The target is an ArsR family transcriptional regulator from Streptomyces.

Target sequence: MVNEQTGRWSFLTGYARVLIVVARDPAIRLCDIAAACHITERTAQNIVTGLEQAGYLRRERAGRRTRYILCLDGTLRHPTEAHLPVRALLELFTRHDGKR

Starting nanobody, numbered sequentially along the chain: QVQLVESGGALVQPGGSLRLSCAASGFTFRYYEDRWYRQAPGKEREWVAGIGTLFSSPSYEDSVEGRFTISRDDARNTVYLQMNSLKPEDTAVYYCTKLILVSRYTPPKYYWGQGTQVTVSS

The two are predicted to dock like this:
């Protein structure tokens, strides 16, 4: 994954960011994934393809839209986190402190 | 034994409203996606709306967006579809669904209700 902030790092990969965005809106368009993640559409497409090839998501047609189905119980890939499911990562981002 | 039961289908005039309910029973707690599908006579079944467990963000097929609202009451294990500004084209049997992708290596598992008839007649 190419980091657009040369010389700077971030805690999350682009793969994690795409998963979060897709989990929020499973019918999101590719251009909106790219916008939300601050990446090009080509990069977003490559990430979605990689996630699908690894089995973390599936694409299906839903009329005129693509929908995403996530494997929430699929475990993280790196051996240090492989005991944790993807949903544990995503749950960090479900808090709604400002939604009162 | 798992079960999904739809209710609320009826005959209505164009411009009318209906609220469909989908009561779930027998499901253990899992991160299912809840969906509504519909099938008109002679047509393929089509997705209408969906809502997930984690973020509870609703999504809609283009032709119903702005008119239909999906919602979920977790305490009652019930999913709703509020249908406003109904058109004759909305006439169909409506099905609720729970689905889950349990494994990275298997197909998604779908559970279906029996359906409820919605008829929009001028």
């Amino acid at each position: 994954m190419v980091n657009e902030q040369t010389g700077r790092w971030s805690f999350l990969t682009g793969y994690a960011r795409v998963l979060i965005v897709v989990a929020r809106d499973p019918a999101i368009r590719l251009c909106d994934i790219a916008a939300a993640c601050h990446i090009t559409e080509r990069t977003a497409q490559n990430i979605v393809t990689g996630l699908e090839q690894a089995g973390y998501l599936r694409r299906e047609r839903a009329g005129r839209r693509t929908r995403y189905i996530l494997c929430l119980d699929g475990t993280l890939r790196h051996p240090t986190e492989a005991h944790l499911p993807v949903r544990a990562l995503l749950e960090l981002f479900t808090r709604h402190d400002g939604k009162r | 034994q798992v079960q999904l039961v739809e209710s609320g289908g009826a005959l209505v005039q164009p411009g009318g409203s209906l609220r469909l309910s989908c009561a779930a029973s027998g499901f253990t707690f899992r991160y299912y996606e809840d969906r509504w599908y519909r099938q008109a006579p002679g047509k393929e079944r089509e997705w209408v709306a969906g809502i997930g467990t984690l973020f509870s963000s609703p999504s809609y097929e283009d032709s119903v967006e702005g008119r239909f609202t999906i919602s979920r009451d977790d305490a009652r294990n019930t999913v709703y579809l509020q249908m406003n500004s109904l058109k004759p084209e909305d006439t169909a049997v409506y099905y609720c669904t729970k689905l889950i992708l349990v494994s990275r290596y298997t197909p998604p598992k779908y559970y279906w209700g029996q359906g409820t008839q919605v008829t929009v007649s001028s």

All structures and binding effects described here were predicted by computation, and none was measured.

The first design added L99M and S103L to the starting template, and predicted binding was weaker. In CDR3, Met99 lay against target Ile69 as leucine had. Ser103 had only grazed target Cys71, whereas Leu103 rested on target Asp73, and binder Tyr105 gained contacts with target Ala54 and Gly55. These added contacts do not explain the loss.

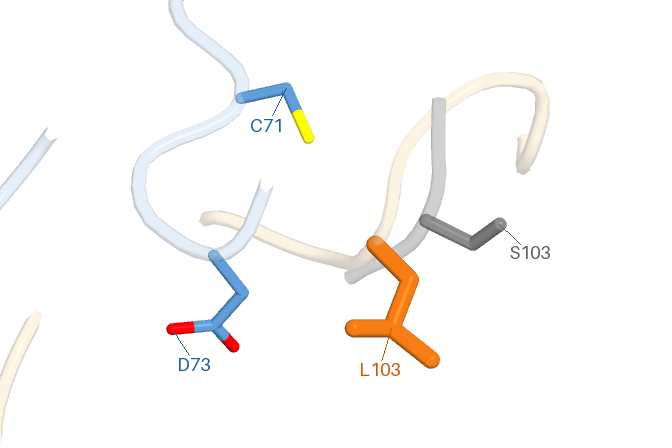
S103L beside target Cys71 and Asp73, with the old side chain in gray, the new one in orange and target residues in blue. Each close-up shows one of several predicted models, with close polar atoms joined by dashes; some don't hold up in repeat predictions, and the text doesn't count them.

F55V with R104Y made predicted binding much weaker, and the complex could not be modelled reliably. In the template, CDR2 Phe55 sat against the target's helical residues Ala23, Arg24, Leu90, Phe93 and Thr94, while CDR3 Arg104 hydrogen-bonded to the backbone of target Ala54. Valine may be too small to span the helical patch, though either mutation could be responsible.

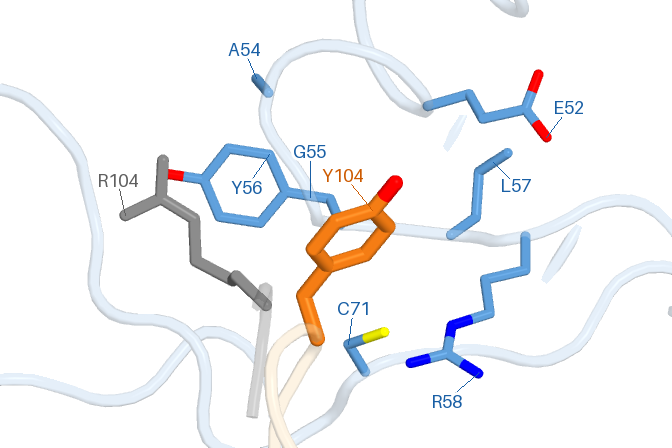
R104Y with target Ala54, Gly55, Tyr56 and Cys71.

With L101F and R104Q, predicted binding was stronger, and this design became the template. Phe101 kept leucine's contacts with target Ile69, Leu70 and Cys71 and also reached Leu57 and Arg58, spanning two strands. Gln104 gave up the bond to target Ala54 but hydrogen-bonded to Tyr56 and Thr75, including the Thr75 backbone. A broad ring and an amide that can both donate and accept hydrogen bonds plausibly suit this surface, although their contributions cannot be separated.

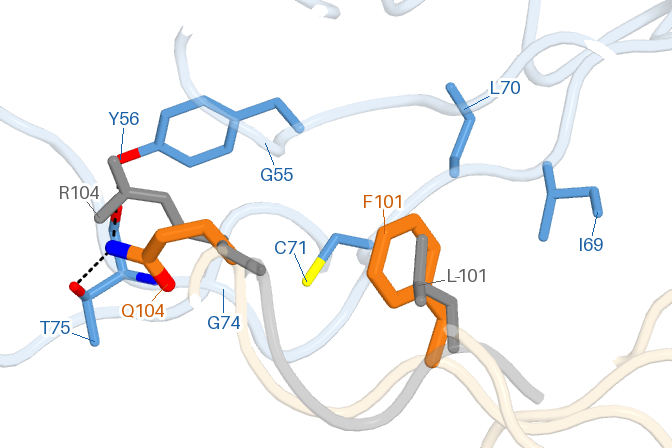
L101F and R104Q among target Tyr56, Ile69, Leu70, Cys71 and Thr75.

Combining R30K and F101N weakened predicted binding. Neither arginine nor lysine at CDR1 position 30 made a lasting target contact, which points to position 101. Asn101 lost the ring's packing across the strands and only brushed target Leu72 and Asp73, while binder Gln104 lost hydrogen bonds to target Tyr56 and Thr75. A small polar side chain seems a poor match for this largely nonpolar patch.

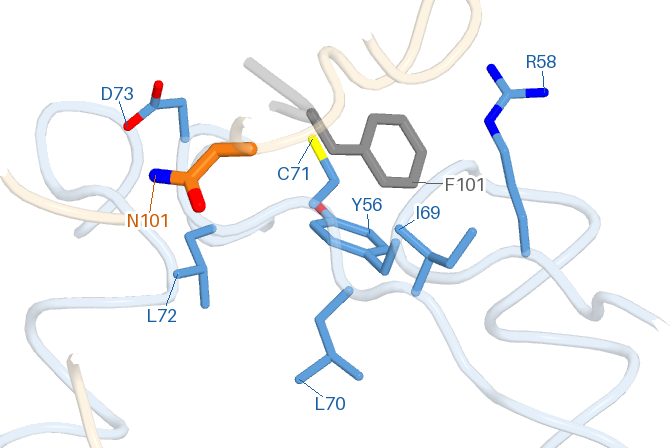
F101N with target Arg58, Ile69, Leu72 and Asp73.

Predicted binding was much weaker for F101V plus Q104S. No dependable pose emerged, so the new contacts are unknown. Both mutations shortened CDR3 side chains: valine probably could not cover the target strands as Phe101 had, and serine may have fallen short of target Tyr56 and Thr75.

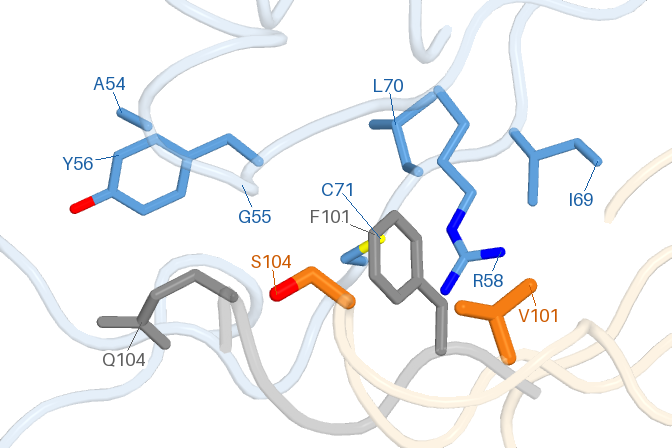
F101V and Q104S near target Gly55, Tyr56, Ile69 and Cys71.

The design carrying R35D and F101P had much weaker predicted binding and could not be placed on the target with confidence. Binder Arg35 had formed a salt bridge with target Glu60 while lying near the like charge of Arg67. Proline at 101 removed the aromatic ring and would also restrict the CDR3 backbone, but this pair alone could not show which mutation did the harm.

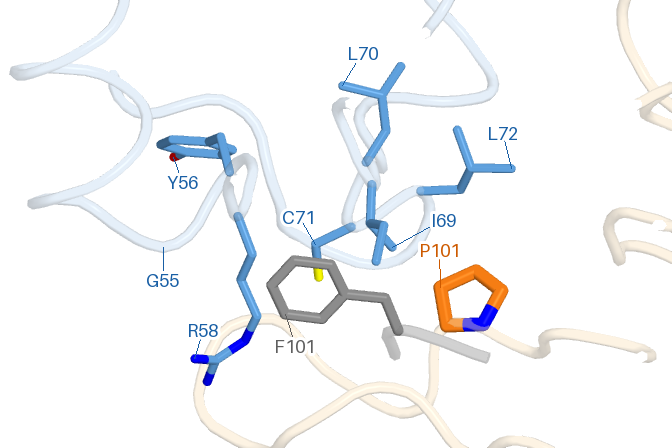
F101P with target Arg58, Ile69, Leu70 and Cys71.

L99I together with P107D strengthened predicted binding, and both entered the template. Pro107 had scarcely reached target Arg58, whereas Asp107 formed a salt bridge with it. Ile99 stayed on target Ile69, now joined by binder Tyr110. Binder Thr106 regained a backbone hydrogen bond to target Arg58 and binder Phe55 returned to target Phe93, although binder Tyr31 lost its bond to target Glu91. The new charge pair is a reasonable explanation, but isoleucine may have contributed too.

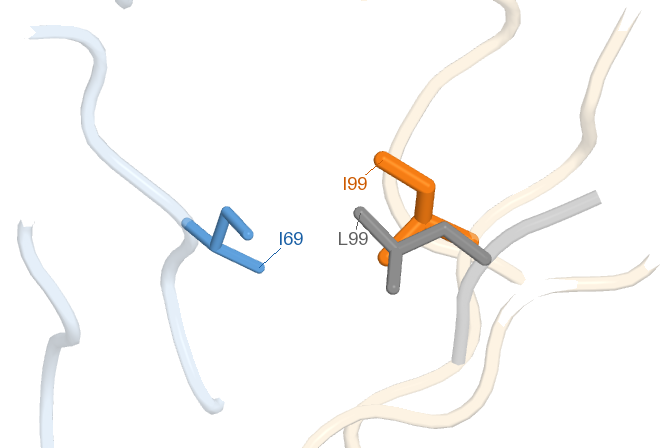
L99I beside target Ile69.

After L54E and Q104K, predicted binding was much weaker. CDR2 Leu54 had nestled among target Leu72, Leu90, Glu91 and Thr94. Glu54 instead formed a salt bridge with target Arg87 but sat near the negative Glu91, and its neighbour Phe55 shifted off target Ala23, Arg24 and Phe93. Lys104 preserved most of glutamine's contacts. The likelier cause was therefore the charge at 54, whose salt bridge apparently did not repay the lost hydrophobic packing.

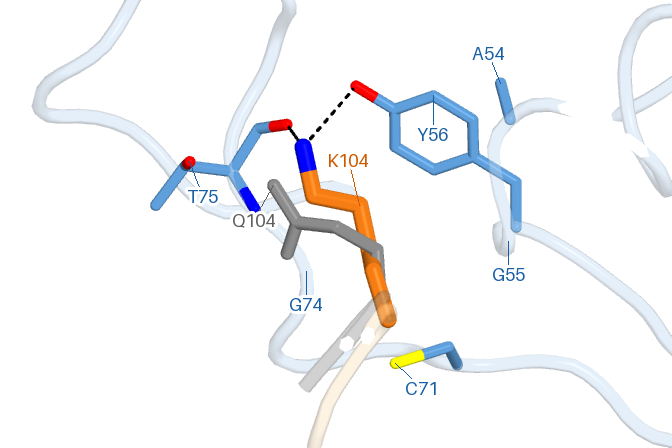
Q104K with target Gly55, Tyr56, Gly74 and Thr75.

Pairing F101P with Q104R left predicted binding much weaker. Pro101 lay against target Leu72 alone, giving up the strand surface that phenylalanine had covered. Arg104 hydrogen-bonded to target Tyr56 and the Ala54 backbone but no longer held Thr75. New salt bridges from framework Glu46 and Glu61 to target Arg64 were evidently not enough to compensate.

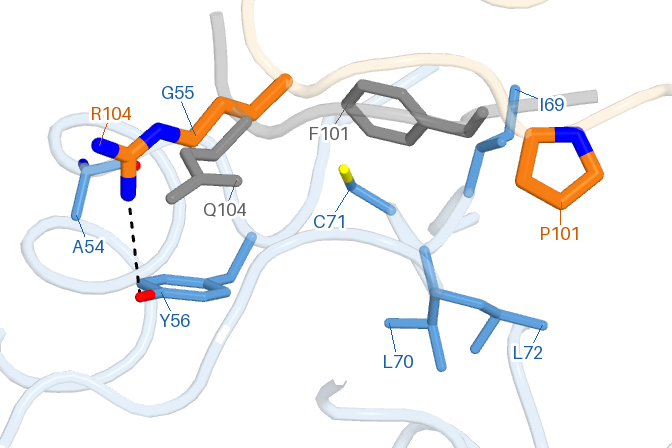
F101P and Q104R among target Ala54, Tyr56, Ile69 and Leu72.

F101I with Q104R gave weaker predicted binding than the template. Ile101 retained target Ile69 and Cys71 but missed Leu57, Arg58 and Leu70, and Arg104 again exchanged target Thr75 for the Ala54 backbone. This design differed from the preceding one only at 101, so its smaller loss indicates that isoleucine was tolerated better than proline, probably because some strand packing survived.

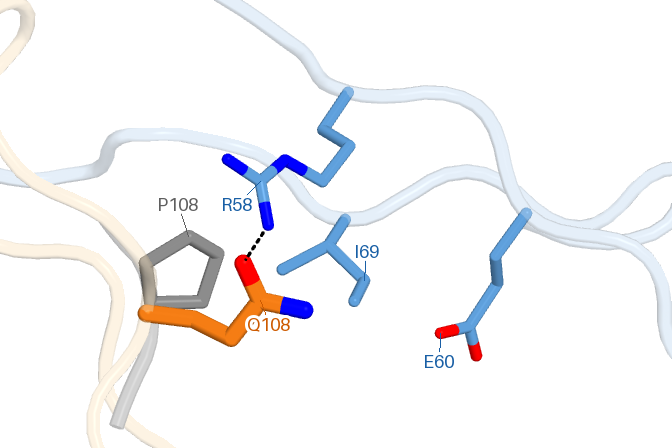
P108Q, from the design described next, with target Arg58, Glu60 and Ile69.

T53Y and P108Q, tried between those two designs on the same template, made predicted binding much weaker and yielded no trustworthy pose. Binder Thr53 had only skimmed target Arg87, while Pro108 had rested on target Arg58 and Ile69. Glutamine may have loosened CDR3 there, or the bulky tyrosine may have crowded CDR2.

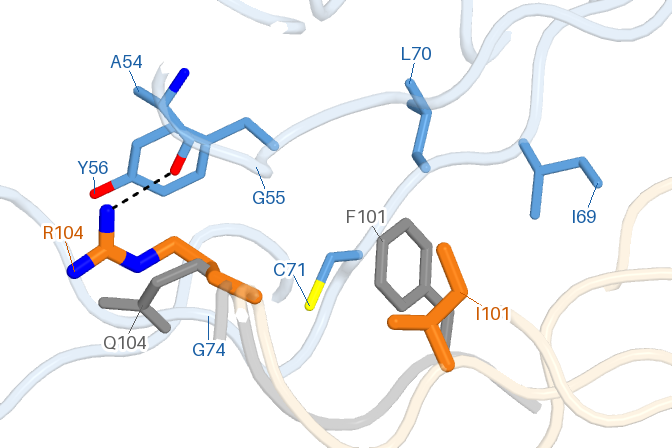
F101I and Q104R, from the design described earlier, with target Ala54, Tyr56, Ile69 and Cys71.

Predicted binding weakened with R30Q and F55N. In this template, binder Arg30 formed a salt bridge with target Asp73 and lay against the like-charged Arg87, which Gln30 hardly reached. Asn55 hydrogen-bonded to the backbone of target Thr94 but lost the ring's packing on Ala23, Arg24 and Phe93. As with valine, the result fits a preference for a large nonpolar group at 55, though the lost salt bridge may also have mattered.

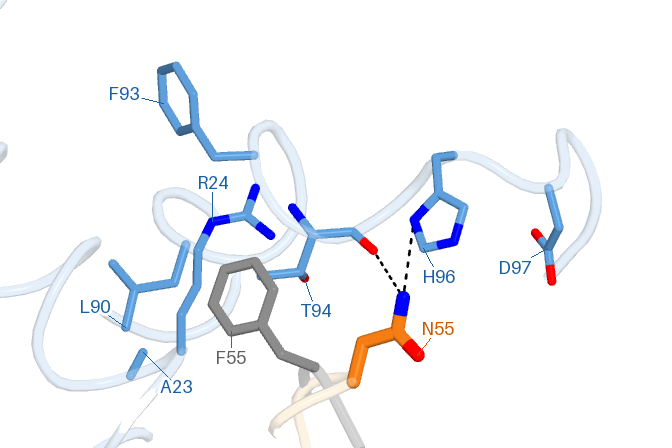
F55N with target Ala23, Arg24, Phe93 and Thr94.

For Y32F plus F101L, predicted binding was weaker. CDR1 Tyr32 had hydrogen-bonded to the backbone of target Tyr68 and touched Ile69, Leu70 and Leu72. Phe32 kept no stable contact, suggesting that the hydroxyl had anchored the ring. Leu101 retained most of phenylalanine's partners but not target Arg58, and binder Gln104 lost a hydrogen bond to target Thr75.

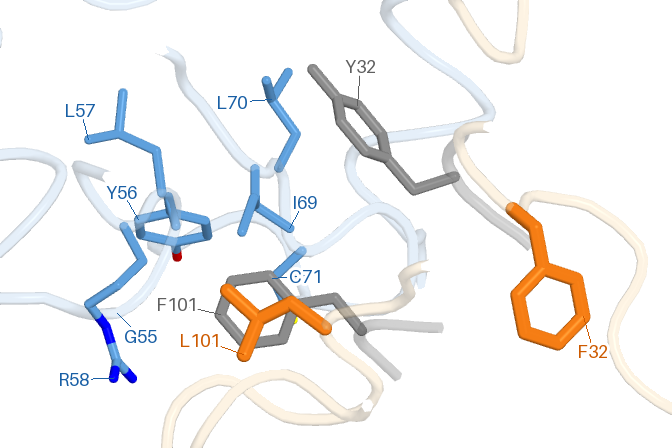
Y32F and F101L near target Leu57, Arg58, Ile69 and Leu70.

R35D and V102L produced stronger predicted binding and were carried into the template. Arg35 had paired with target Glu60 at the price of sitting against the positive Arg67, whereas Asp35 formed a salt bridge with Arg67 itself. Leu102 settled against target Asp73, which valine had only grazed, and binder Tyr31 recovered its bond to target Glu91. Turning repulsion into attraction plausibly helped, although neither mutation was tested alone. The result also suggests that proline drove the earlier loss with R35D and F101P.

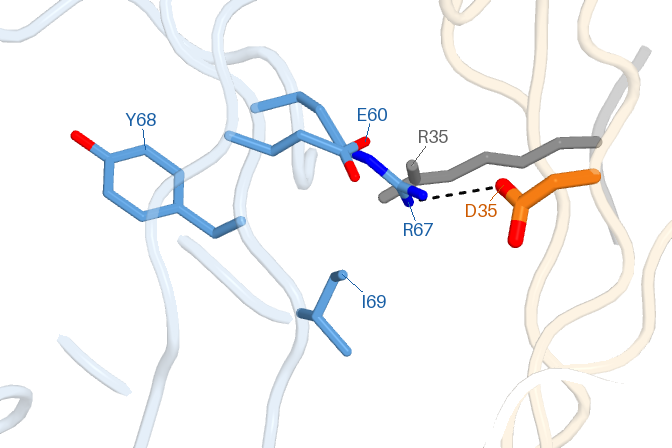
R35D with target Glu60 and Arg67.

Introducing I99D and F101Y made predicted binding much weaker, with no reliable model of the complex. Asp99 placed a charge where isoleucine had met the nonpolar target Ile69, and Tyr101 added a hydroxyl to a ring that had lain across the target strands. Burying either polar group without a partner could be costly.

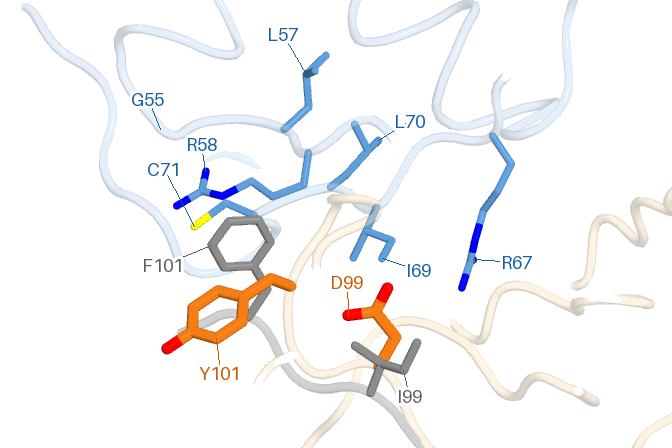
I99D and F101Y laid onto the template's pose, with target Leu57, Arg58, Ile69 and Cys71.

F101L and Q104R, which restored the starting residues at both positions, weakened predicted binding. Leu101 reached the same target residues as phenylalanine, so its contacts do not explain the difference. Arg104 bonded to the backbone of target Ala54 in place of Tyr56 and Thr75, and approached the positive Arg77. Framework Tyr37 also lost hydrogen bonds to target Glu60 and Arg67. The preference for Phe101 with Gln104 thus held in a second background.

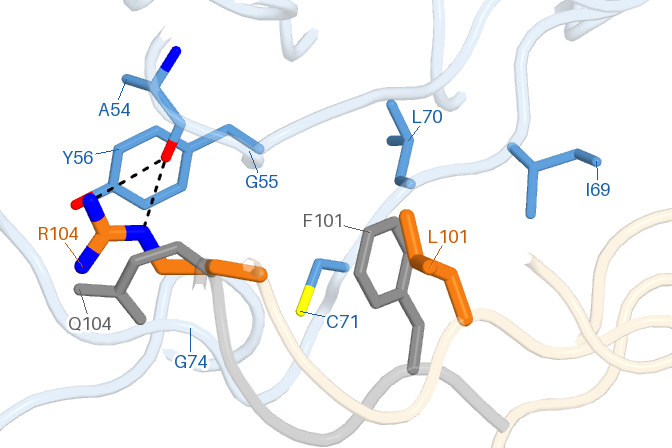
F101L and Q104R among target Ala54, Tyr56, Ile69 and Cys71.

With I99L and Q104L, predicted binding became much weaker and the pose was uncertain. Leucine at 99 had packed against target Ile69 in earlier templates, which makes position 104 the stronger suspect. A leucine side chain there cannot supply glutamine's hydrogen bonds to target Tyr56 and Thr75.

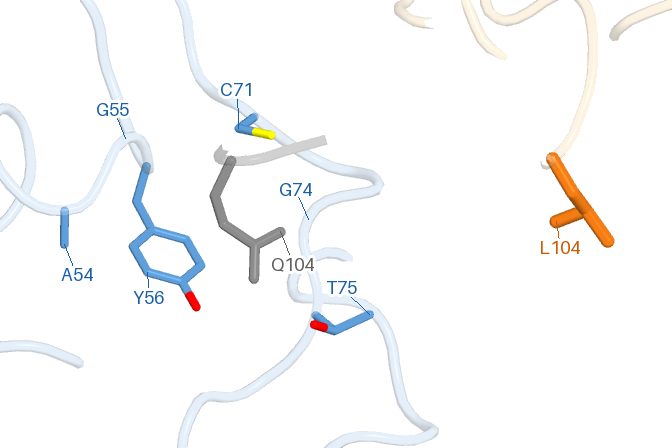
Q104L laid onto the template's pose, with target Gly55, Tyr56, Gly74 and Thr75.

The best design overall carried R35D, L99I, L101F, V102L, R104Q and P107D. Its predicted binding was much stronger than that of the starting nanobody, and its interface was modelled with confidence.

Final sequence: QVQLVESGGALVQPGGSLRLSCAASGFTFRYYEDDWYRQAPGKEREWVAGIGTLFSSPSYEDSVEGRFTISRDDARNTVYLQMNSLKPEDTAVYYCTKIIFLSQYTDPKYYWGQGTQVTVSS

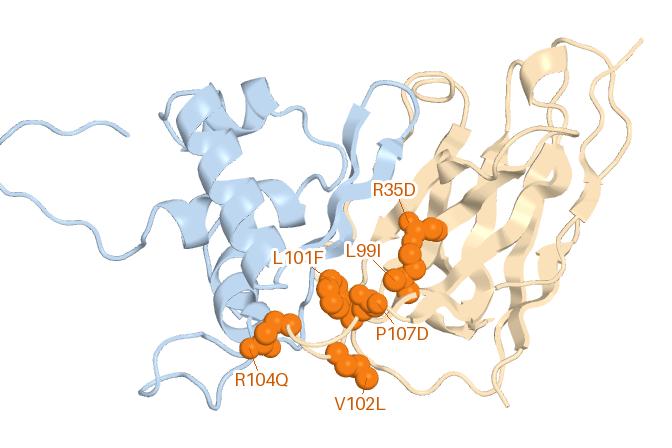
The whole final complex, with the target in pale blue, the binder in pale orange and side chains that differ from the start as orange spheres.

The predictions favor a binder that covers two largely nonpolar areas of this target, though mutations always came in pairs and individual roles remain inferences. On the target strands around Ile69, they favor Phe101 supported by Ile99 and Pro108, with Leu102 against nearby target Asp73. On the target helices, they favor the large hydrophobic side chains of Leu54 and Phe55. Around these areas, the preferred binder residues are polar: Gln104 for target Tyr56 and Thr75, Tyr32 for the target Tyr68 backbone, and aspartates at 35 and 107 for target Arg67 and Arg58 respectively. The predictions argue against smaller, polar or proline replacements for Phe101, shrinking Phe55, putting acids at 54 or 99, and trading the amide at 104 for a positive, short or hydrophobic side chain.